# Reading a Charged and Greasy Groove: A Helical Minibinder on a Folate-Pathway Enzyme

The target is 2-amino-4-hydroxy-6-hydroxymethyldihydropteridine pyrophosphokinase from Acidiferrobacter, an enzyme of folate biosynthesis; the sequence shown may be one domain of it.

Target sequence: MRPAVDAIVGLGGNLGDTAATLSAAREALSGLPQTTLVAASSLYQTAAIGGQRQPDYLNAVCRLQTALTPEGLADALFAIEKRLGRVRTGVRNEPRAIDIDLLYYEGVIREDPALRLPHPRLQERAFVLYPWVEIMPDFRIPGLGALADLGQAVRDQRVERLDRQW

The binder is an 87-residue helical minibinder.

Starting binder sequence: VKLTERQVEELYNIFKALMRALFKIRQDYRNGKISHRRYVRLVRRAFRKFVRDIRRFLRKHPHARNYRPLQRAIRRALREVKRLLRE

Folding the sequences together gives this model.
């Protein structure tokens, strides 16, 4: 049996009742085998990327303790995405019910572009860093540095923490 | 050969789209929603889109042809598709 390690999962969406969909995803994460949901951030709101007439994005980050492999966890995340109503692919920046991304897996650095860990460009994005800092303020990402410092470096990005329950 | 974080993310998204499509196709087949003939057709379609997306990426970033993690990931994707087509 593998020891449980930290895994950080990003949730995002901007279609339909987004907060309800993200809440359903959080619930599904807590039910994964060999996995415990340790913490979930507040919801954060950003403007839709790409300048299309779309609702703003809601984002959150969840901390898991898991004994699933990185590949096993990624497969489970795909299953949750499919169950919760991913409607279309192939159109860049189209609205989606939910995206679930594996951002970080303790002890693993992967260059494989099919499952890059840590997730590419996460250090450039306030909508990842702000919710992550909320739940792990003293964390340091191996090879990237203190999470709080990374968040400060992207403070010019407009990301609003919501008081909204989810 | 090294790629920028943006280039790695573009590749990540191309591979993720293939994995998501194949996962859905396999689920539909295992749940009896599609015939084996339609399953094969859909797997081939998903892989053709993946090849098209990779070719477009390589046209924009020709040096990436020599990025060995990409070469290995493409070989793994091809092996997985071949395995699925034998199911």

The site poses a mixed chemical problem. Target F78, A79, P113, A114, L115 and P120 offer nonpolar surface, but acids (E81, D99, D101, E111, D112, E124) and bases (K82, R116, R121, R125) surround them. A binder must cover the first group while matching charges in the second. In the starting model, binder helix 1 does most of this work, with P69, A73 and R76 of helix 4 touching the 111–113 loop.

All structures and outcomes here are computed predictions; nothing was measured in the laboratory.

## 1. Y12N

Binder Y12, in helix 1, lay against target A114 and H119. The edit replaced its aromatic ring with a small, polar amide. The predicted effect was strongly negative, and the template stayed unchanged. The model no longer settled on a reliable pose, so asparagine's contacts cannot be read. A likely reason is the loss of the broad aromatic surface that had covered A114 and H119.

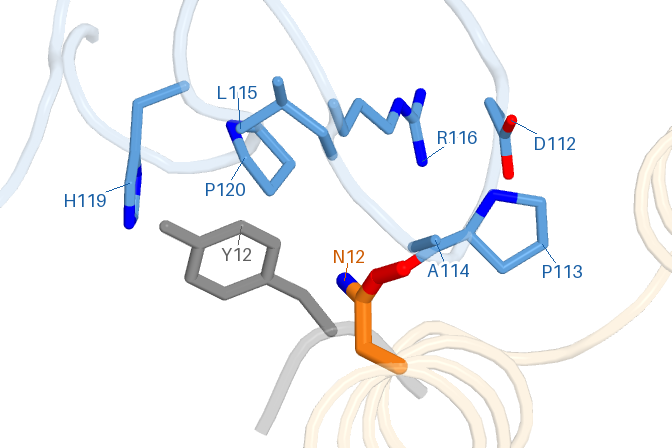
Close-up of Y12N, with the old side chain gray, the new one orange and target residues, including A114 and H119, blue. Throughout, dashed lines are the polar contacts of just the one model drawn; the text goes by what most predictions agree on, which may be fewer bonds.

## 2. K16D

Binder K16, one helical turn further along, touched target F78 and formed a salt bridge with target D101. The edit reversed its charge. This mutant also fell far behind the template, which was kept. Its placement was too uncertain to list new contacts, but an aspartate here would probably be repelled by D101, where lysine had been attracted.

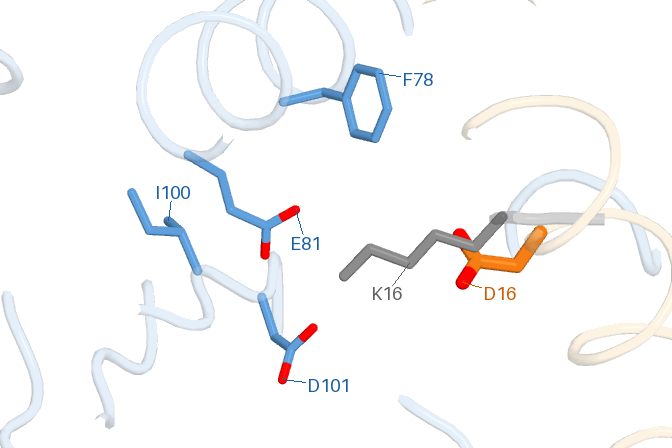
Close-up of K16D with target F78, E81, I100 and D101.

## 3. E5Q + R6D + M19L

Three helix 1 residues changed together. Binder E5 formed a salt bridge with target R116, and its side chain hydrogen-bonded to the backbone of R121. Binder R6 sat near R121, a like charge, while M19 rested on target F78. The predicted effect was strongly negative, and none of the edits was carried forward. No dependable pose emerged. Losing the charge of E5 may have contributed, but the trio cannot show which edit did the harm.

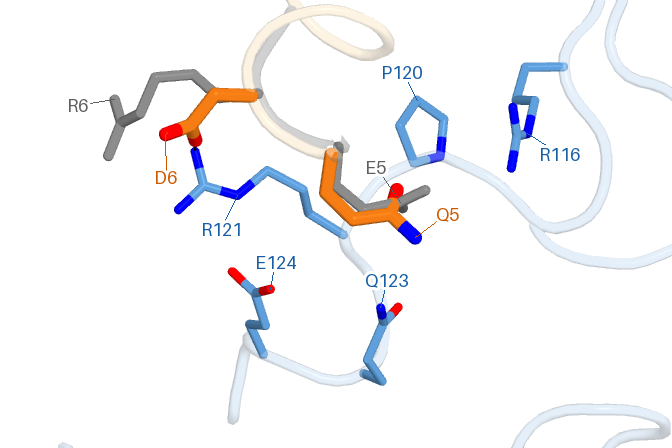
Close-up of E5Q and R6D with target R116, P120, R121, Q123 and E124.

## 4. E5F + F15M + F23Y

Here E5, with its links to target R116 and R121, became aromatic. Binder F15, which covered target P113 and A114, became methionine, and F23, which lay over F78, A79 and K82, gained a hydroxyl. The mutant was predicted to be far worse than the template, which remained in place. Its binding pose was unreliable. Phenylalanine cannot replace E5's salt bridge, a plausible part of the problem, though the edits were not separated.

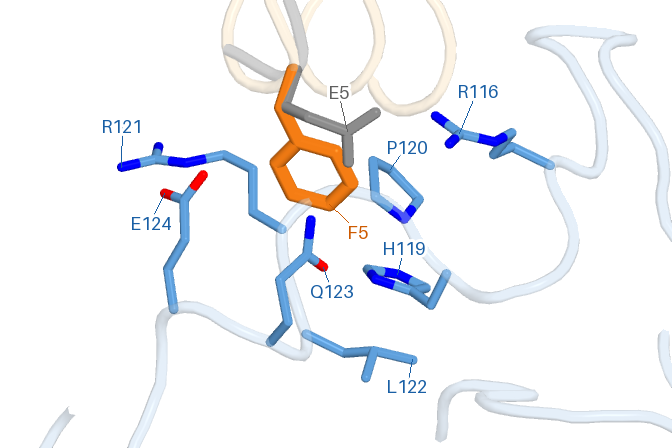
Close-up of E5F, laid onto the earlier design's pose, with target R116, H119, P120, R121 and neighboring residues.

## 5. R20W

Binder R20 made salt bridges with target E81 and D99 and touched F78, but it also sat near the like charges of target R86 and R96. The edit exchanged this charge for a large aromatic ring. The predicted effect was neutral, so the template was retained. W20 now lay against target K82. Relief from R86 and R96 may have offset the lost salt bridges.

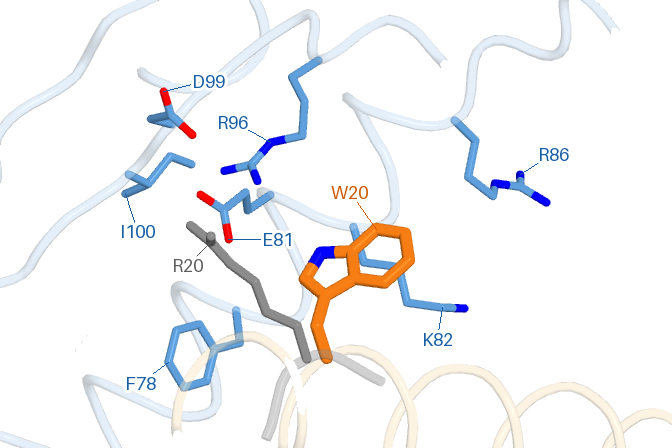
Close-up of R20W with target F78, E81, K82, R86, R96, D99 and I100.

## 6. F15M + K16T + F23P

This mutant altered three contact residues: F15 on target P113 and A114, K16 on F78 and D101, and F23 on F78, A79 and K82. The outcome was strongly negative, and the template was left as it was. The model gave no trustworthy interface to inspect. Proline commonly disrupts helices, so F23P is one suspect, but the combination does not isolate it.

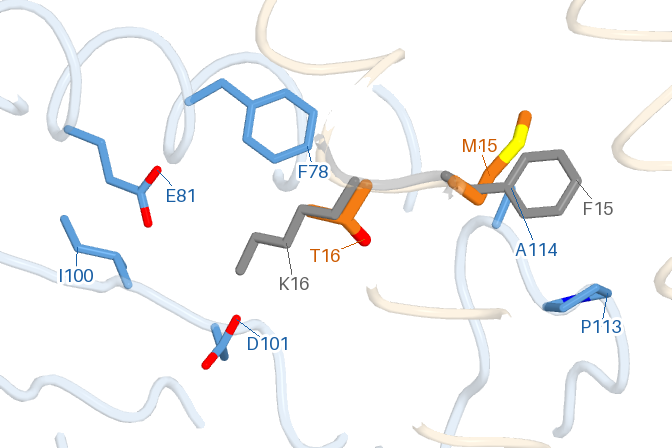
Close-up of K16T and F15M, laid onto the earlier design's pose, with target F78, E81, I100, D101, P113 and A114.

## 7. R6E + Q27E + R56G

Binder R6 stood near target R121, and R56, in helix 2, near target R92; both were like-charge pairings. Q27, in helix 1, had no steady target contact. The predicted effect was positive, and all three edits entered the template. E6 now lay against R121, though it was also near the like charge of target E124. E27 and G56 had no steady contact. Removing repulsion between positive charges is a reasonable explanation, but the gain belongs to the set, not to any one edit.

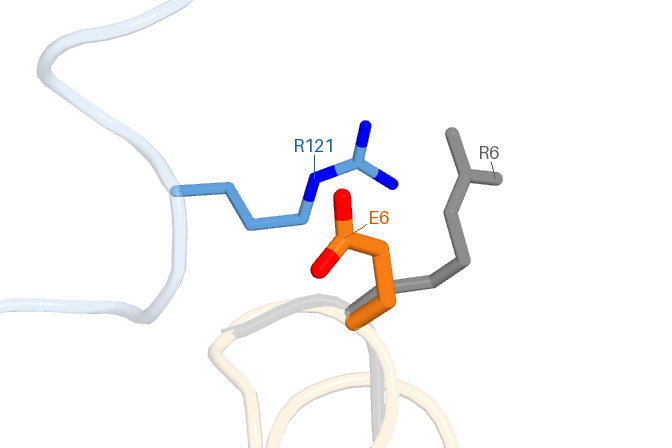
Close-up of R6E with target R121.

## 8. V8H

In the updated template, binder V8 touched target R116 and P120 near the start of helix 1. The edit put a larger, more polar ring there. There was no clear predicted change, and V8 stayed. H8 kept both contacts, while small shifts elsewhere went both ways: Y12 gained contact with target D101 but lost P120. The preserved local contacts are consistent with the neutral result.

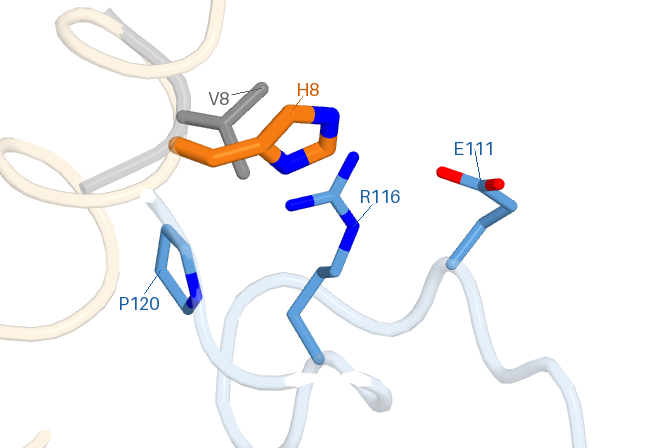
Close-up of V8H with target E111, R116 and P120.

## 9. F15Y + K16V + F23M

Before these edits, F15 covered target P113 and A114, and F23 lay against A79 and K82. K16 contacted F78, formed a salt bridge with D101 and hydrogen-bonded through its side chain to the backbone of I100. The predicted effect was strongly negative, so the template did not change. The new arrangement could not be placed with confidence. Valine cannot make K16's polar links, which may have mattered, but the other two edits confound that reading.

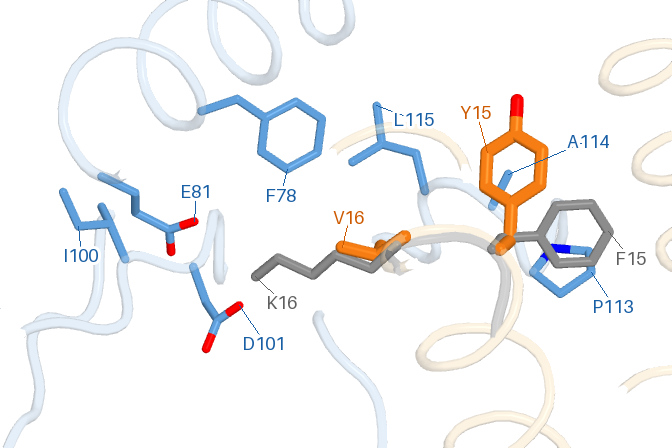
Close-up of K16V and F15Y, laid onto the earlier design's pose, with target F78, E81, I100, D101, P113, A114 and L115.

## 10. Y67F

Binder Y67, in a loop, made only a slight contact with target E111. The edit removed its hydroxyl and kept its ring. The mutant ranked level with the template, which was not replaced. F67 made marginal contact with E111 and P113. Elsewhere, E27 gained a salt bridge with target R86, while K16 lost its hydrogen bond to I100. A position so lightly engaged probably has little leverage.

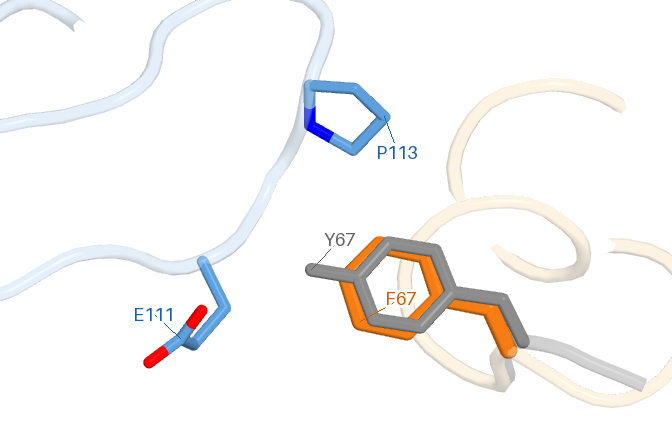
Close-up of Y67F with target E111 and P113.

## 11. F47Y

Binder F47, in helix 2, had no steady target contact; the edit added a hydroxyl to its ring. Again the prediction showed no meaningful difference, and F47 was kept. Y47 did not reach the target either. Y67 gained a side-chain hydrogen bond to the backbone of E111, while F15 lost contact with P113 and K16 with F78. The position's distance from the target fits the flat result.

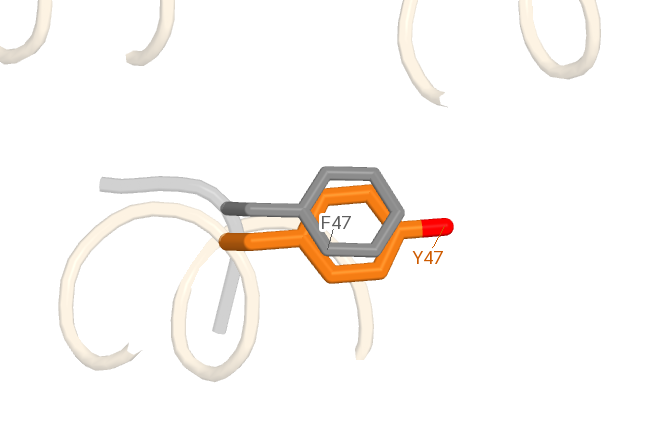
Close-up of F47Y, with no target residue close enough to be drawn.

## 12. N31E

Binder N31, near the end of helix 1, had no steady contact with the target. The edit introduced a negative charge. Its predicted effect was positive, and E31 joined the template. The new side chain came only marginally within reach of target K82, and R20 moved out of contact with target R96. Attraction between E31 and the nearby positive charge is a plausible but modest explanation.

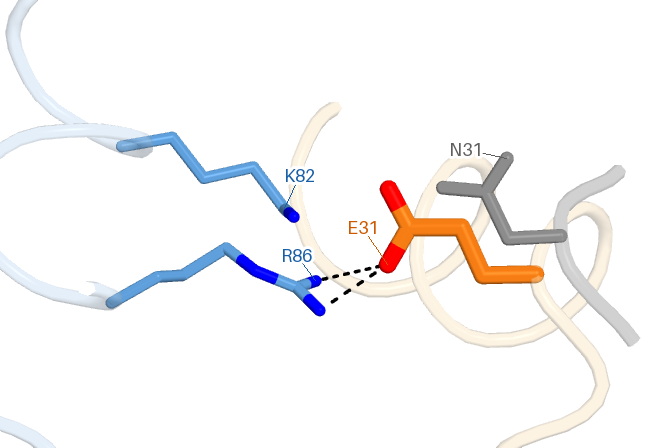
Close-up of N31E with target K82 and R86.

## 13. K24F

Binder K24, in helix 1, lay against target K82, placing two positive side chains together. The edit substituted an aromatic ring. The predicted effect was positive, and F24 was carried forward. It contacted target F78, E81 and K82, while neighboring F23 exchanged its K82 contact for one with D75. The likely benefit is added nonpolar contact with F78 without a lysine facing K82.

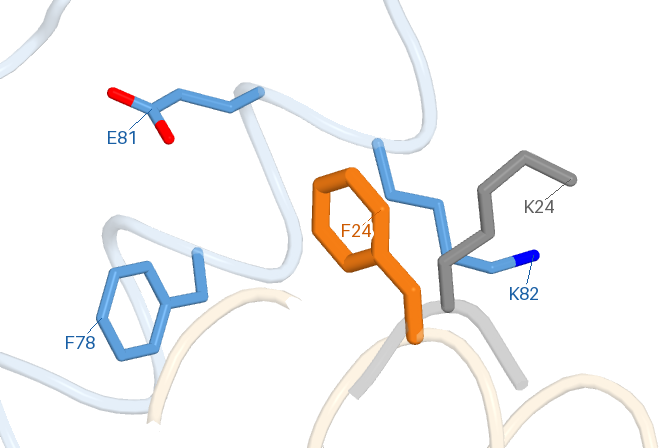
Close-up of K24F with target F78, E81 and K82.

## 14. V8N + F24E + I25A

This mutant changed V8, which touched target R116; the newly installed F24, on F78, E81 and K82; and I25, which had no steady target contact. The predicted effect was neutral, and the template kept all three original residues. N8 still touched R116, and A25 remained without contact. E24 kept K82 and gained a salt bridge with target R96, but lost F78 and E81. That exchange may have balanced out, although the edits were tested only together.

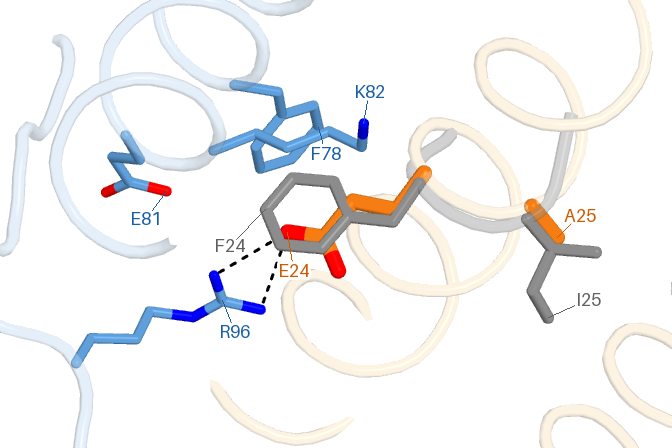
Close-up of F24E and I25A with target F78, E81, K82 and R96.

## 15. F15L + M19K + P69F

Binder F15 covered target P113 and A114, M19 rested on F78, and P69, in helix 4, touched E111. The edits trimmed the first, charged the second and enlarged the third. The outcome was strongly negative, and the template stood. Yet L15 and K19 kept the old contacts, and F69 added D112 and P113, while A73 lost P113. These contacts do not explain the large drop, nor do they identify the edit responsible.

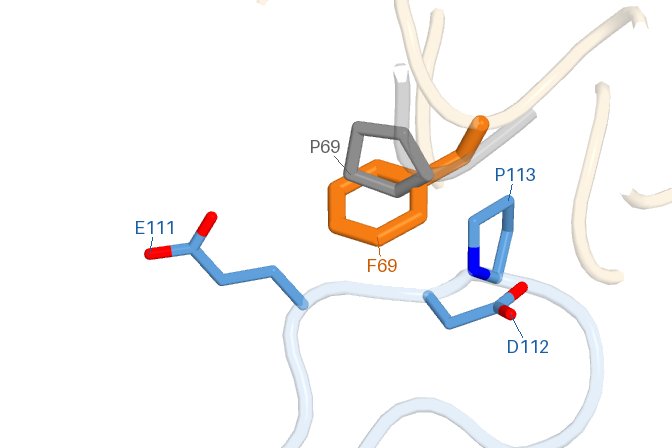
Close-up of P69F with target E111, D112 and P113.

## 16. K16Q

Binder K16 touched target F78, formed a salt bridge with D101 and hydrogen-bonded through its side chain to the backbone of I100. The edit kept a polar side chain but removed its charge. The predicted effect was neutral, and K16 remained. Q16 instead hydrogen-bonded to the backbone of target A114, while R20 lost its salt bridge with D99. The new polar contact may have partly compensated for the lost ones.

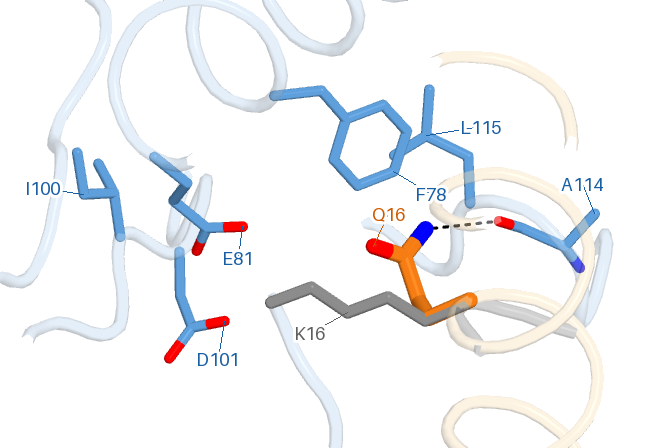
Close-up of K16Q with target F78, E81, I100, D101, A114 and L115.

## The resulting design

The best design carries R6E, Q27E, R56G, N31E and K24F. It was predicted to be far better than the start, with a confidently modelled interface.

Final binder sequence: VKLTEEQVEELYNIFKALMRALFFIREDYREGKISHRRYVRLVRRAFRKFVRDIRGFLRKHPHARNYRPLQRAIRRALREVKRLLRE

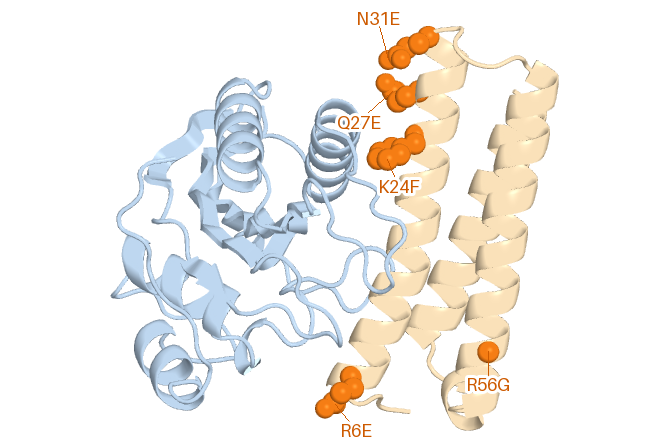
The whole final complex, target pale blue and binder pale orange, with side chains that differ from the start shown as orange spheres.

## What this target wants from a binder

The predictions favor a helix 1 that alternates nonpolar cover with matched charge. Y12 should stay aromatic rather than become asparagine. F15 and F23 cover nonpolar surface; every set that changed them fared badly, but neither was tested alone, so keeping both is prudent rather than proven. At position 24, phenylalanine was favored over lysine beside target F78 and K82; glutamate was tolerated only as part of a combination.

Charge should answer charge. E5 faces target R116 and R121, and both sets that removed its acid failed, though other edits were present. Position 16 accepted lysine or glutamine, but not aspartate near target D101. Glutamate at 31 was favored near K82. Glutamate at 6 came with a successful set, whereas aspartate there came with a failed one, so its own value is unsettled.

Some positions look permissive: R20 tolerated tryptophan, V8 tolerated histidine, and Y67 and F47 tolerated small ring changes. Above all, avoid placing acids against D101 or crowding lysines and arginines against the target's own bases, and do not assume that more contacts mean a better prediction.